# Reading a nanobody interface, swap by swap

A patch of strands and loops, mixing aromatic rings with charged side chains, is the surface this nanobody covers. It belongs to the reductase component of 4-nitrophenol 4-monooxygenase/4-nitrocatechol 2-monooxygenase from Actinomycetes. All structures and binding effects here are predictions, and experiments might show otherwise.

Target sequence: MTATPGLGNPQLASPDLLRSVFRQHAAGVAVITAQGCRPVGFTATSLTSVSAEPPVISFGVGLGSSSWPVLAESEHVGVHILGEHQQELAATFARSGAERFGAPTRWYEGPHGVPVLEGVLAWLVCRVVARVPAGDHRIVLAEAVVGDPSGAGRPLLYHQGRFNALRD

Starting nanobody: EVQLLESGGGEVQPGGSLRLSCAASGFTSDWLLQSWYRQAPGKQREWVSVILRGGPTYYAESVKGRFTISRDNAKNTLYLQMSSLRAEDTAVYYCAKVPKGDTGRRLNYWGQGTLVTVKP

In silico complex, binder last:
Amino acid sequence: MTATPGLGNPQLASPDLLRSVFRQHAAGVAVITAQGCRPVGFTATSLTSVSAEPPVISFGVGLGSSSWPVLAESEHVGVHILGEHQQELAATFARSGAERFGAPTRWYEGPHGVPVLEGVLAWLVCRVVARVPAGDHRIVLAEAVVGDPSGAGRPLLYHQGRFNALRD
Amino acid sequence: EVQLLESGGGEVQPGGSLRLSCAASGFTSDWLLQSWYRQAPGKQREWVSVILRGGPTYYAESVKGRFTISRDNAKNTLYLQMSSLRAEDTAVYYCAKVPKGDTGRRLNYWGQGTLVTVKP
Repeated sequence: MTATPGLGNPQLASPDLLRSVFRQHAAGVAVITAQGCRPVGFTATSLTSVSAEPPVISFGVGLGSSSWPVLAESEHVGVHILGEHQQELAATFARSGAERFGAPTRWYEGPHGVPVLEGVLAWLVCRVVARVPAGDHRIVLAEAVVGDPSGAGRPLLYHQGRFNALRD
Repeated sequence: EVQLLESGGGEVQPGGSLRLSCAASGFTSDWLLQSWYRQAPGKQREWVSVILRGGPTYYAESVKGRFTISRDNAKNTLYLQMSSLRAEDTAVYYCAKVPKGDTGRRLNYWGQGTLVTVKP
């Protein structure tokens, strides 16, 4: 007698349930940057386009992030859409304790002094308009002021807890 | 090697005007970003303005309406026309450029600066 696999497993909400559900949600991979006394930045899979008129984006940042002290006071941020061959860049900006702005990371000082990462598919410099409490995170709303959409290649994706790419 | 040389600084009365120039030398003449920065005594360097490769310009709020960034691509030269100058505009002004190049390292190249003094 063989058991029939279950068709569902309802659970009460918990951090583990949320993570398990969101493994099914495919996301693009971005890096957020800001300039404090030193540059900071982190990998985000929560980037969302919010409004076209005015052009507003949002992203989440954890209060425990090493970037949060700078982001809490930043007037401007950088937003970078990563290409499929930038998995190491994404990993560097996700890894605790990494030297994110040292070699081999290539970057330059952009508008408003915001760090801009080289080789990305697109970037924006945005002015922060709100930091909204959301549990152990803040949702940052920012208005785009300048950017470059002209990078070559296909996007880096995140799905099932790992980096992926579009199929040919 | 790319070098940037600013000129046009000097002393001026409040309400006066100056035009800064930044000539680039070397073989690189196609720029993604061409920018002006300034640093007042005892303060951190601040961004002033940028002209993008395609022509759009952006300004810090403190100079909007008074300063105009422009370029002459044939001369590989960047300009900052400053008018309605105020004492708080006193600073060393720096030219900074990021090349378009498709190889090597994409960096800000910096000039040595030109001093602008607005007399009290």

Numbering is sequential along each chain, not by an antibody scheme. Every swap is in the binder, and each variant is built on and compared with the incumbent, the best design so far.

## V98W

Problem: Val98, in the binding loop CDR3, rests against target Tyr108. What happens with tryptophan there?

Solution: The variant is expected to be a weaker binder. It has no reliable placement on the target, perhaps because the large ring lacks room.

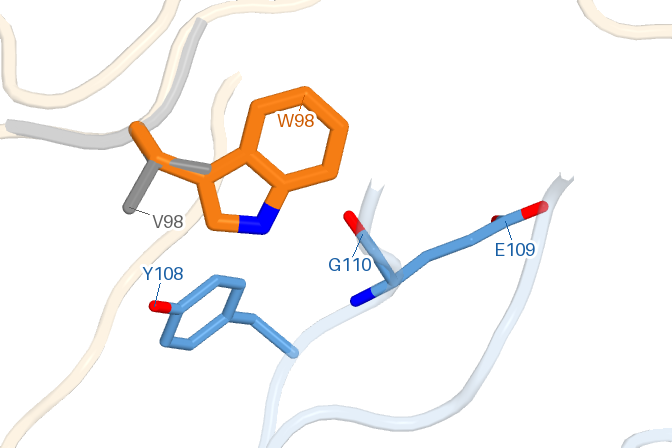
V98W near target Tyr108, Glu109 and Gly110, with the old side chain gray, the new orange and target residues blue. These views use one predicted model apiece and draw its polar contacts as dashes; the text follows the consensus of the predictions, so the two can differ.

## L52I, G104R and R106K

Problem: Binder Leu52 touches target Val146, Gly104's backbone hydrogen-bonds to target Arg106, and binder Arg106 meets target Tyr108 and Glu118. How does swapping all three play out?

Solution: By the model, binding is less likely. No dependable pose emerges; the new arginine might repel target Arg106, but no swap is isolated.

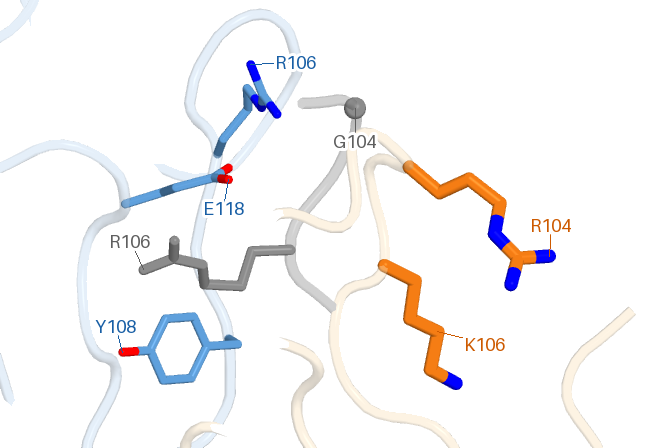
R106K and G104R beside target Arg106, Tyr108 and Glu118.

## W47N and N108V

Problem: Framework Trp47 covers target Pro111 and His112. Binder Asn108 touches target Tyr108 and Glu109, hydrogen-bonding to the latter's backbone. What do asparagine and valine do here?

Solution: A weaker binder is expected, with an uncertain pose. Losing either the broad ring or the hydrogen-bonding amide could be responsible.

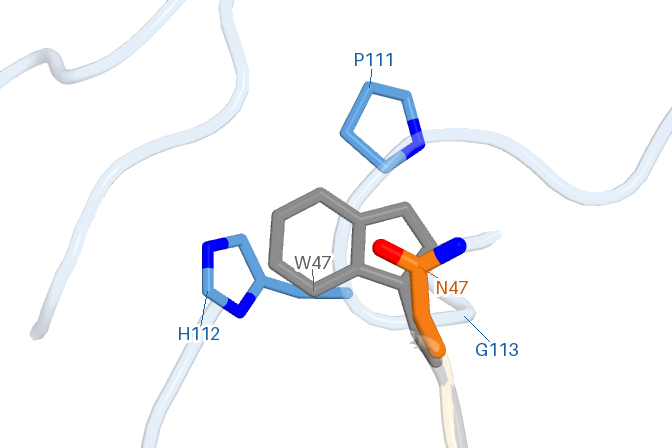
W47N beside target Pro111, His112 and Gly113.

## W47N and G104E

Problem: Suppose the same Trp47 swap accompanies glutamate in place of Gly104, the backbone partner of target Arg106. What follows?

Solution: This variant is less likely to bind, by the model, so the start remains the incumbent. Without a trustworthy pose, the glutamate's own effect is unclear.

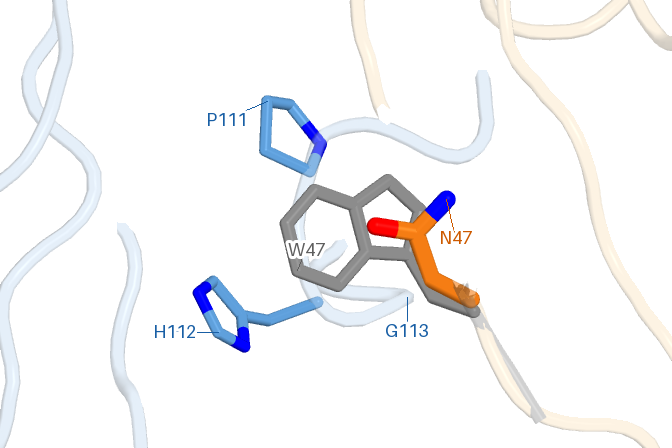
W47N with target Pro111, His112 and Gly113.

## Y58H and G104A

Problem: Tyr58 in CDR2 lies against target Val145 and Val146, while Gly104 bonds to target Arg106. How do histidine and alanine compare?

Solution: The variant is expected to be a far stronger binder and becomes the incumbent. His58 touches target Val145 and His112 and hydrogen-bonds to the latter; Ala104 keeps the backbone bond. The new polar contact is a plausible cause, though the swaps come together.

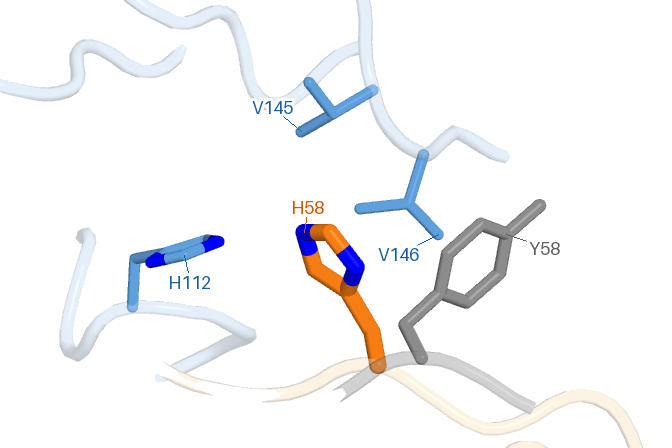
Y58H among target His112, Val145 and Val146.

## N108A

Problem: Binder Asn108 contacts target Tyr108 and bonds to Glu109's backbone. What does trimming it to alanine do?

Solution: Binding becomes far less likely, by the model. No convincing pose remains, suggesting that the amide helps anchor CDR3.

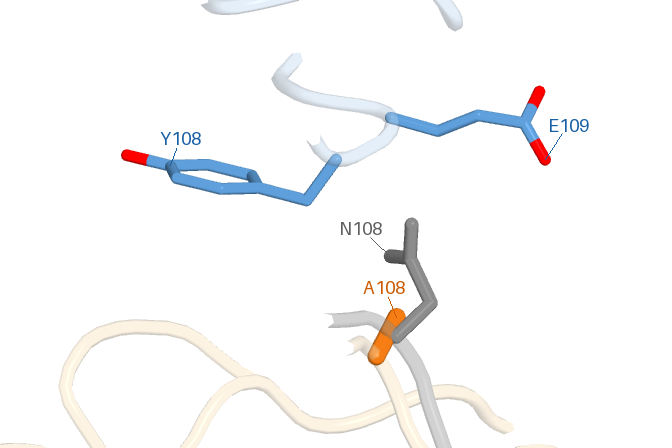
N108A beside target Tyr108 and Glu109.

## P56V, D102G and A104G

Problem: Binder Pro56 and Asp102 make no lasting target contact, and Ala104 bonds to target Arg106. What comes of a valine and two glycines?

Solution: A stronger binder is expected, and all three swaps carry forward. Both glycine backbones bond to target Arg106, while Val56 makes no steady contact. Binder Leu107 gains packing against target Trp107, though Tyr37 loses its bond to target Gly110 and Leu52 leaves target Val146. Glycine's flexibility may let CDR3 settle differently.

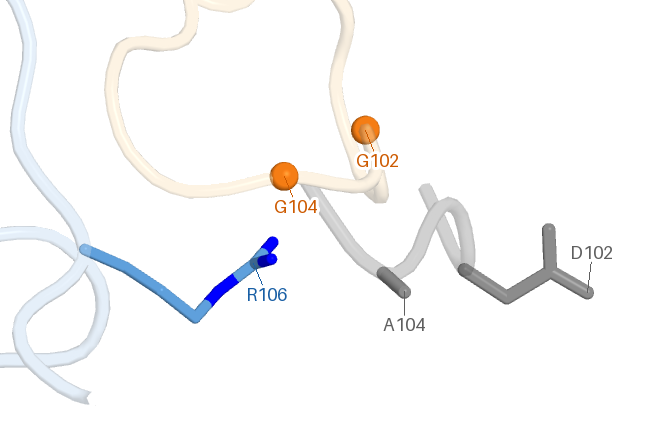
A104G and D102G around target Arg106.

## R106S and L107F

Problem: Binder Arg106 now touches target Trp107 and forms a salt bridge with Glu109. Binder Leu107 pairs backbones with target Trp107 and nestles against it, Tyr108 and Glu118. What if both change?

Solution: The model rates binding as less likely. Ser106 touches target Arg106 and Trp107 and bonds to Glu118, but the salt bridge is gone. Phe107 only grazes the target's rings, and binder positions 105 and 107 lose their backbone pairing, which may explain the decline.

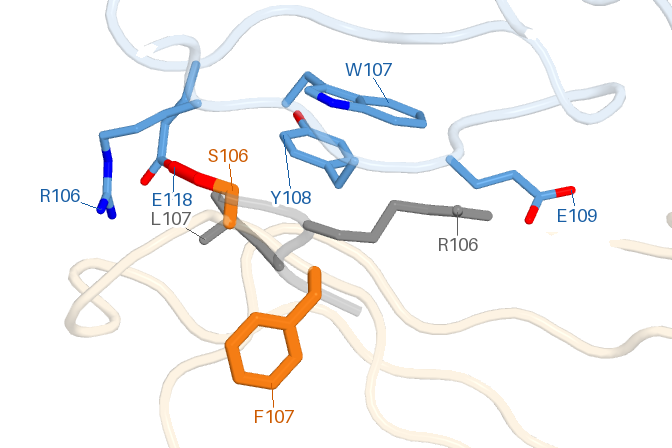
L107F and R106S with target Arg106 through Glu109, and Glu118.

## W47H and N108D

Problem: Trp47 covers target Pro111 and His112; Asn108 holds target Tyr108 and Glu109. How do histidine and aspartate fare?

Solution: The pair is expected to make a far weaker binder. The complex cannot be placed reliably, so contacts cannot divide the blame.

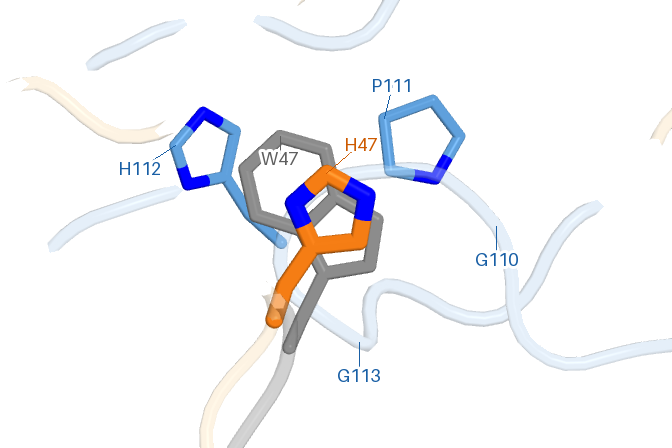
W47H beside target Gly110 through Gly113.

## L107V

Problem: Binder Leu107 contacts target Trp107, Tyr108 and Glu118. What does valine, one carbon smaller, change?

Solution: By the model, this variant is far less likely to bind. Val107 keeps only target Tyr108 and loses the backbone pairing, so leucine's reach probably helps seat the loop.

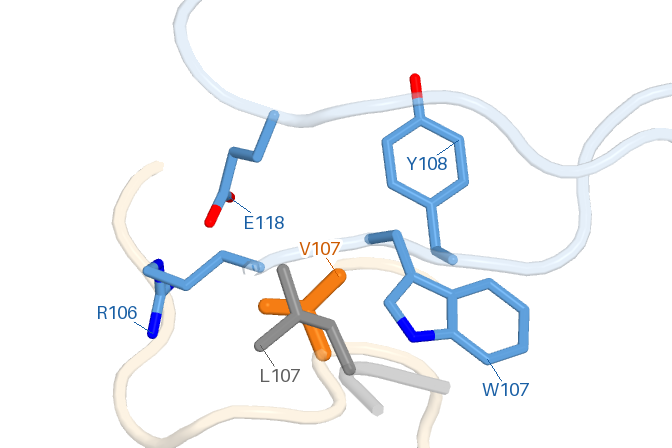
L107V among target Arg106, Trp107, Tyr108 and Glu118.

## W47Q

Problem: Trp47's ring lies over target Pro111 and His112. What happens with glutamine as the only swap?

Solution: Expect a weaker binder. Gln47 touches target Pro111 and bonds to the backbones of Gly110 and His112. Binder Leu33 gains contact with target Gly110, while Val50 loses target Pro111. The new bonds apparently cannot replace broad aromatic packing.

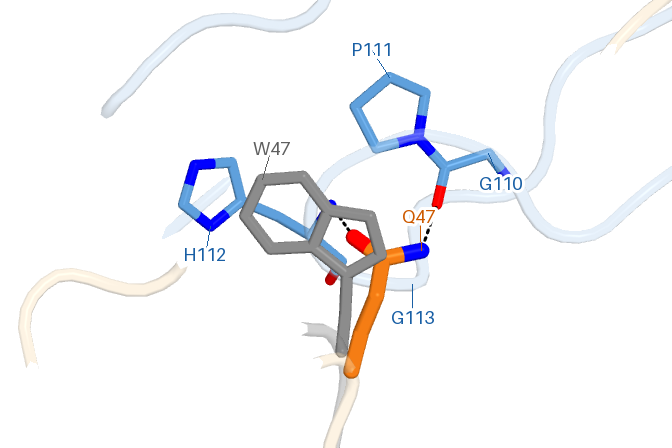
W47Q beside target Gly110 through Gly113.

## N108G

Problem: Binder Asn108 sits against target Tyr108 and Glu109. How does flexible glycine do there?

Solution: It is less likely to bind, by the model. Gly108 holds no lasting contact, consistent with the side chain supplying the grip.

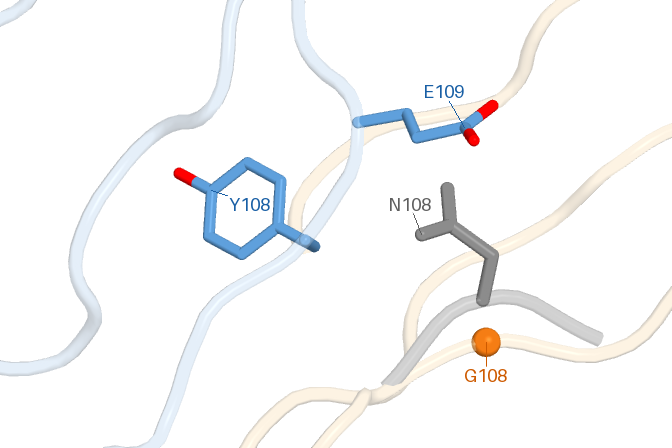
N108G with target Tyr108 and Glu109.

## V98R

Problem: Val98 touches target Tyr108, and arginine can stack on aromatic rings. What does this swap bring?

Solution: A far weaker binder is expected. As with tryptophan, no credible pose appears, suggesting little room for large side chains.

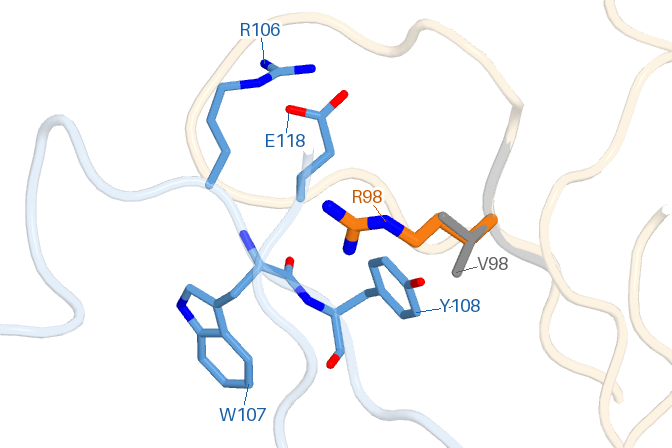
V98R near target Arg106, Trp107, Tyr108 and Glu118.

## N108D

Problem: Asn108 packs against target Tyr108 and Glu109. What about aspartate, similar in shape but charged?

Solution: The model makes binding far less likely. Asp108 retains target Tyr108 and a modelled bond to Glu109's backbone, and binder Tyr37 regains its bond to target Gly110. Packing against Glu109 disappears, however, plausibly because the two negative charges repel.

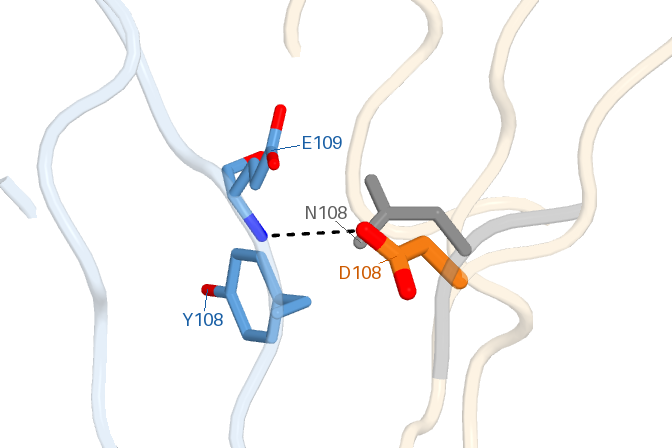
N108D beside target Tyr108 and Glu109.

## R105Y

Problem: Binder Arg105 touches target Gly102 and Ala103 and pairs backbones with Trp107. How does tyrosine compare?

Solution: This variant is expected to be a stronger binder and takes over as incumbent. Tyr105 keeps the pairing and lies along target Ala103, Pro104 and Thr105, a loop its flat ring seems to fit.

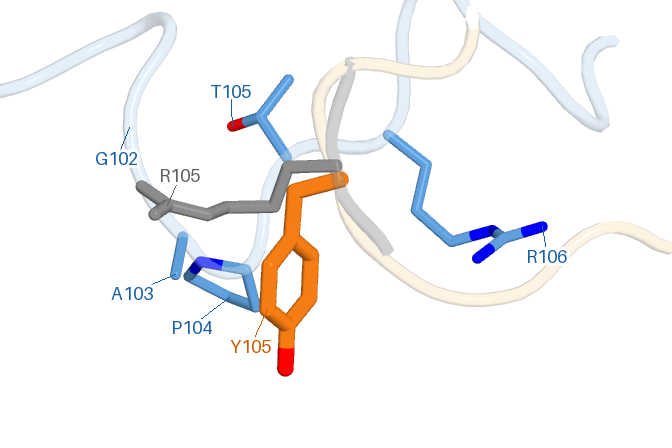
R105Y along target Gly102 through Arg106.

## Y105S

Problem: Tyr105 spans target Ala103 through Thr105. What happens with little serine?

Solution: It is about equally likely to bind, by the model, and tyrosine stays. Ser105 keeps the pairing with target Trp107 and bonds to the backbones of target Phe101 and Thr105, perhaps offsetting the lost packing.

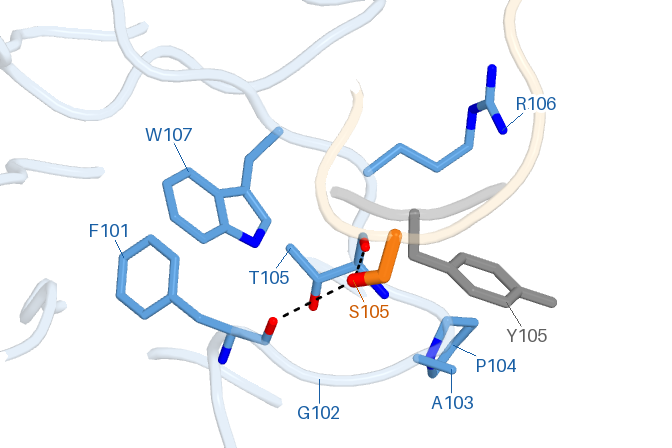
Y105S along target Phe101 through Trp107.

## Y105W, R106N and L107F

Problem: Binder Tyr105 and Leu107 both pair backbones with target Trp107, and the arginine between them bridges to target Glu109. What does replacing all three do?

Solution: The result is expected to be a far weaker binder. Trp105 still covers the target loop and keeps its pairing, but Asn106 lacks the salt bridge and Phe107 loses target Trp107. Those losses are likely contributors, though neither is isolated.

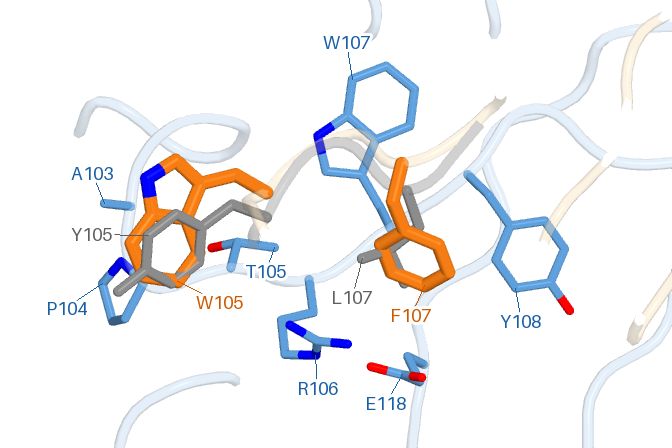
Y105W and L107F with target Ala103 through Tyr108, and Glu118.

## G102F

Problem: Binder Gly102 bonds to target Arg106 through its backbone. What does adding a ring do?

Solution: Binding is far less likely, by the model. That bond survives, but binder Tyr105 loses target Thr105 and its pairing with Trp107, and binder Arg106 also leaves that tryptophan. Bulk or reduced flexibility probably shifts the loop.

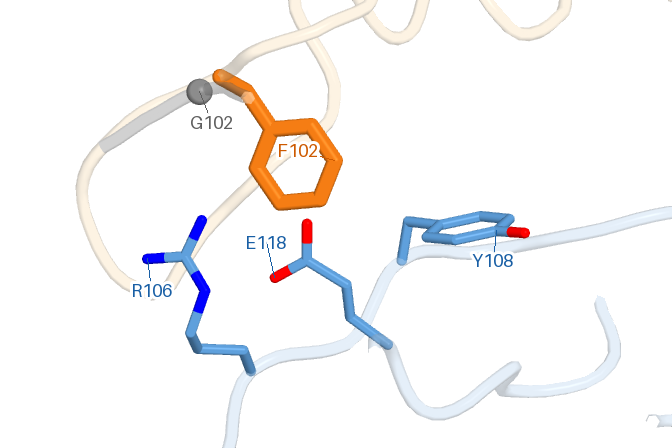
G102F near target Arg106, Tyr108 and Glu118.

## P56V, Y58H, D102G and R105Y together

The best design overall carries these four swaps, with position 104 back at glycine. It is expected to be a far stronger binder than the start, and its interface is predicted with confidence.

Final nanobody: EVQLLESGGGEVQPGGSLRLSCAASGFTSDWLLQSWYRQAPGKQREWVSVILRGGVTHYAESVKGRFTISRDNAKNTLYLQMSSLRAEDTAVYYCAKVPKGGTGYRLNYWGQGTLVTVKP

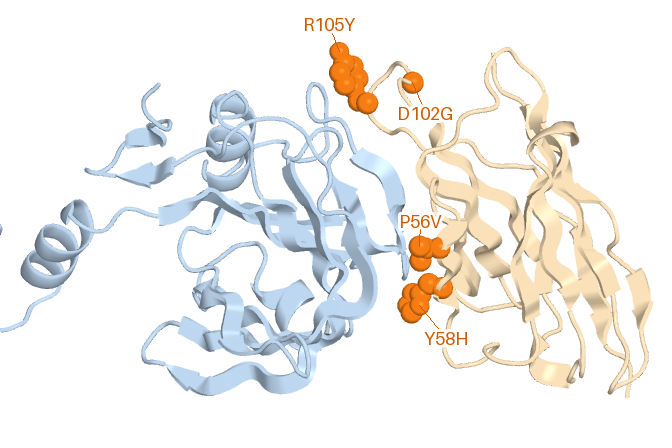
The whole final complex, target pale blue and binder pale orange, with side chains that differ from the start as orange spheres.

## What this target wants

The predictions favor a CDR3 that lies along the target strand from Trp107 to Glu109. Binder positions 105 and 107 pair with its backbone, Leu107 supplies nonpolar packing, Arg106 a positive charge and Asn108 a neutral amide. Position 105 accepts tyrosine or serine. Glycines at 102 and 104 offer backbone bonds to target Arg106, and compact Val98 meets target Tyr108.

Outside CDR3, the favored design keeps a broad aromatic at 47 over target Pro111 and His112, a hydrogen-bonding histidine at 58, and Tyr37, Arg45 and Trp110 around target Glu109.

The predictions argue against bulk at binder positions 98 and 102, smaller polar residues at 47, a shortened side chain at 107, and removing the amide or adding negative charge at 108.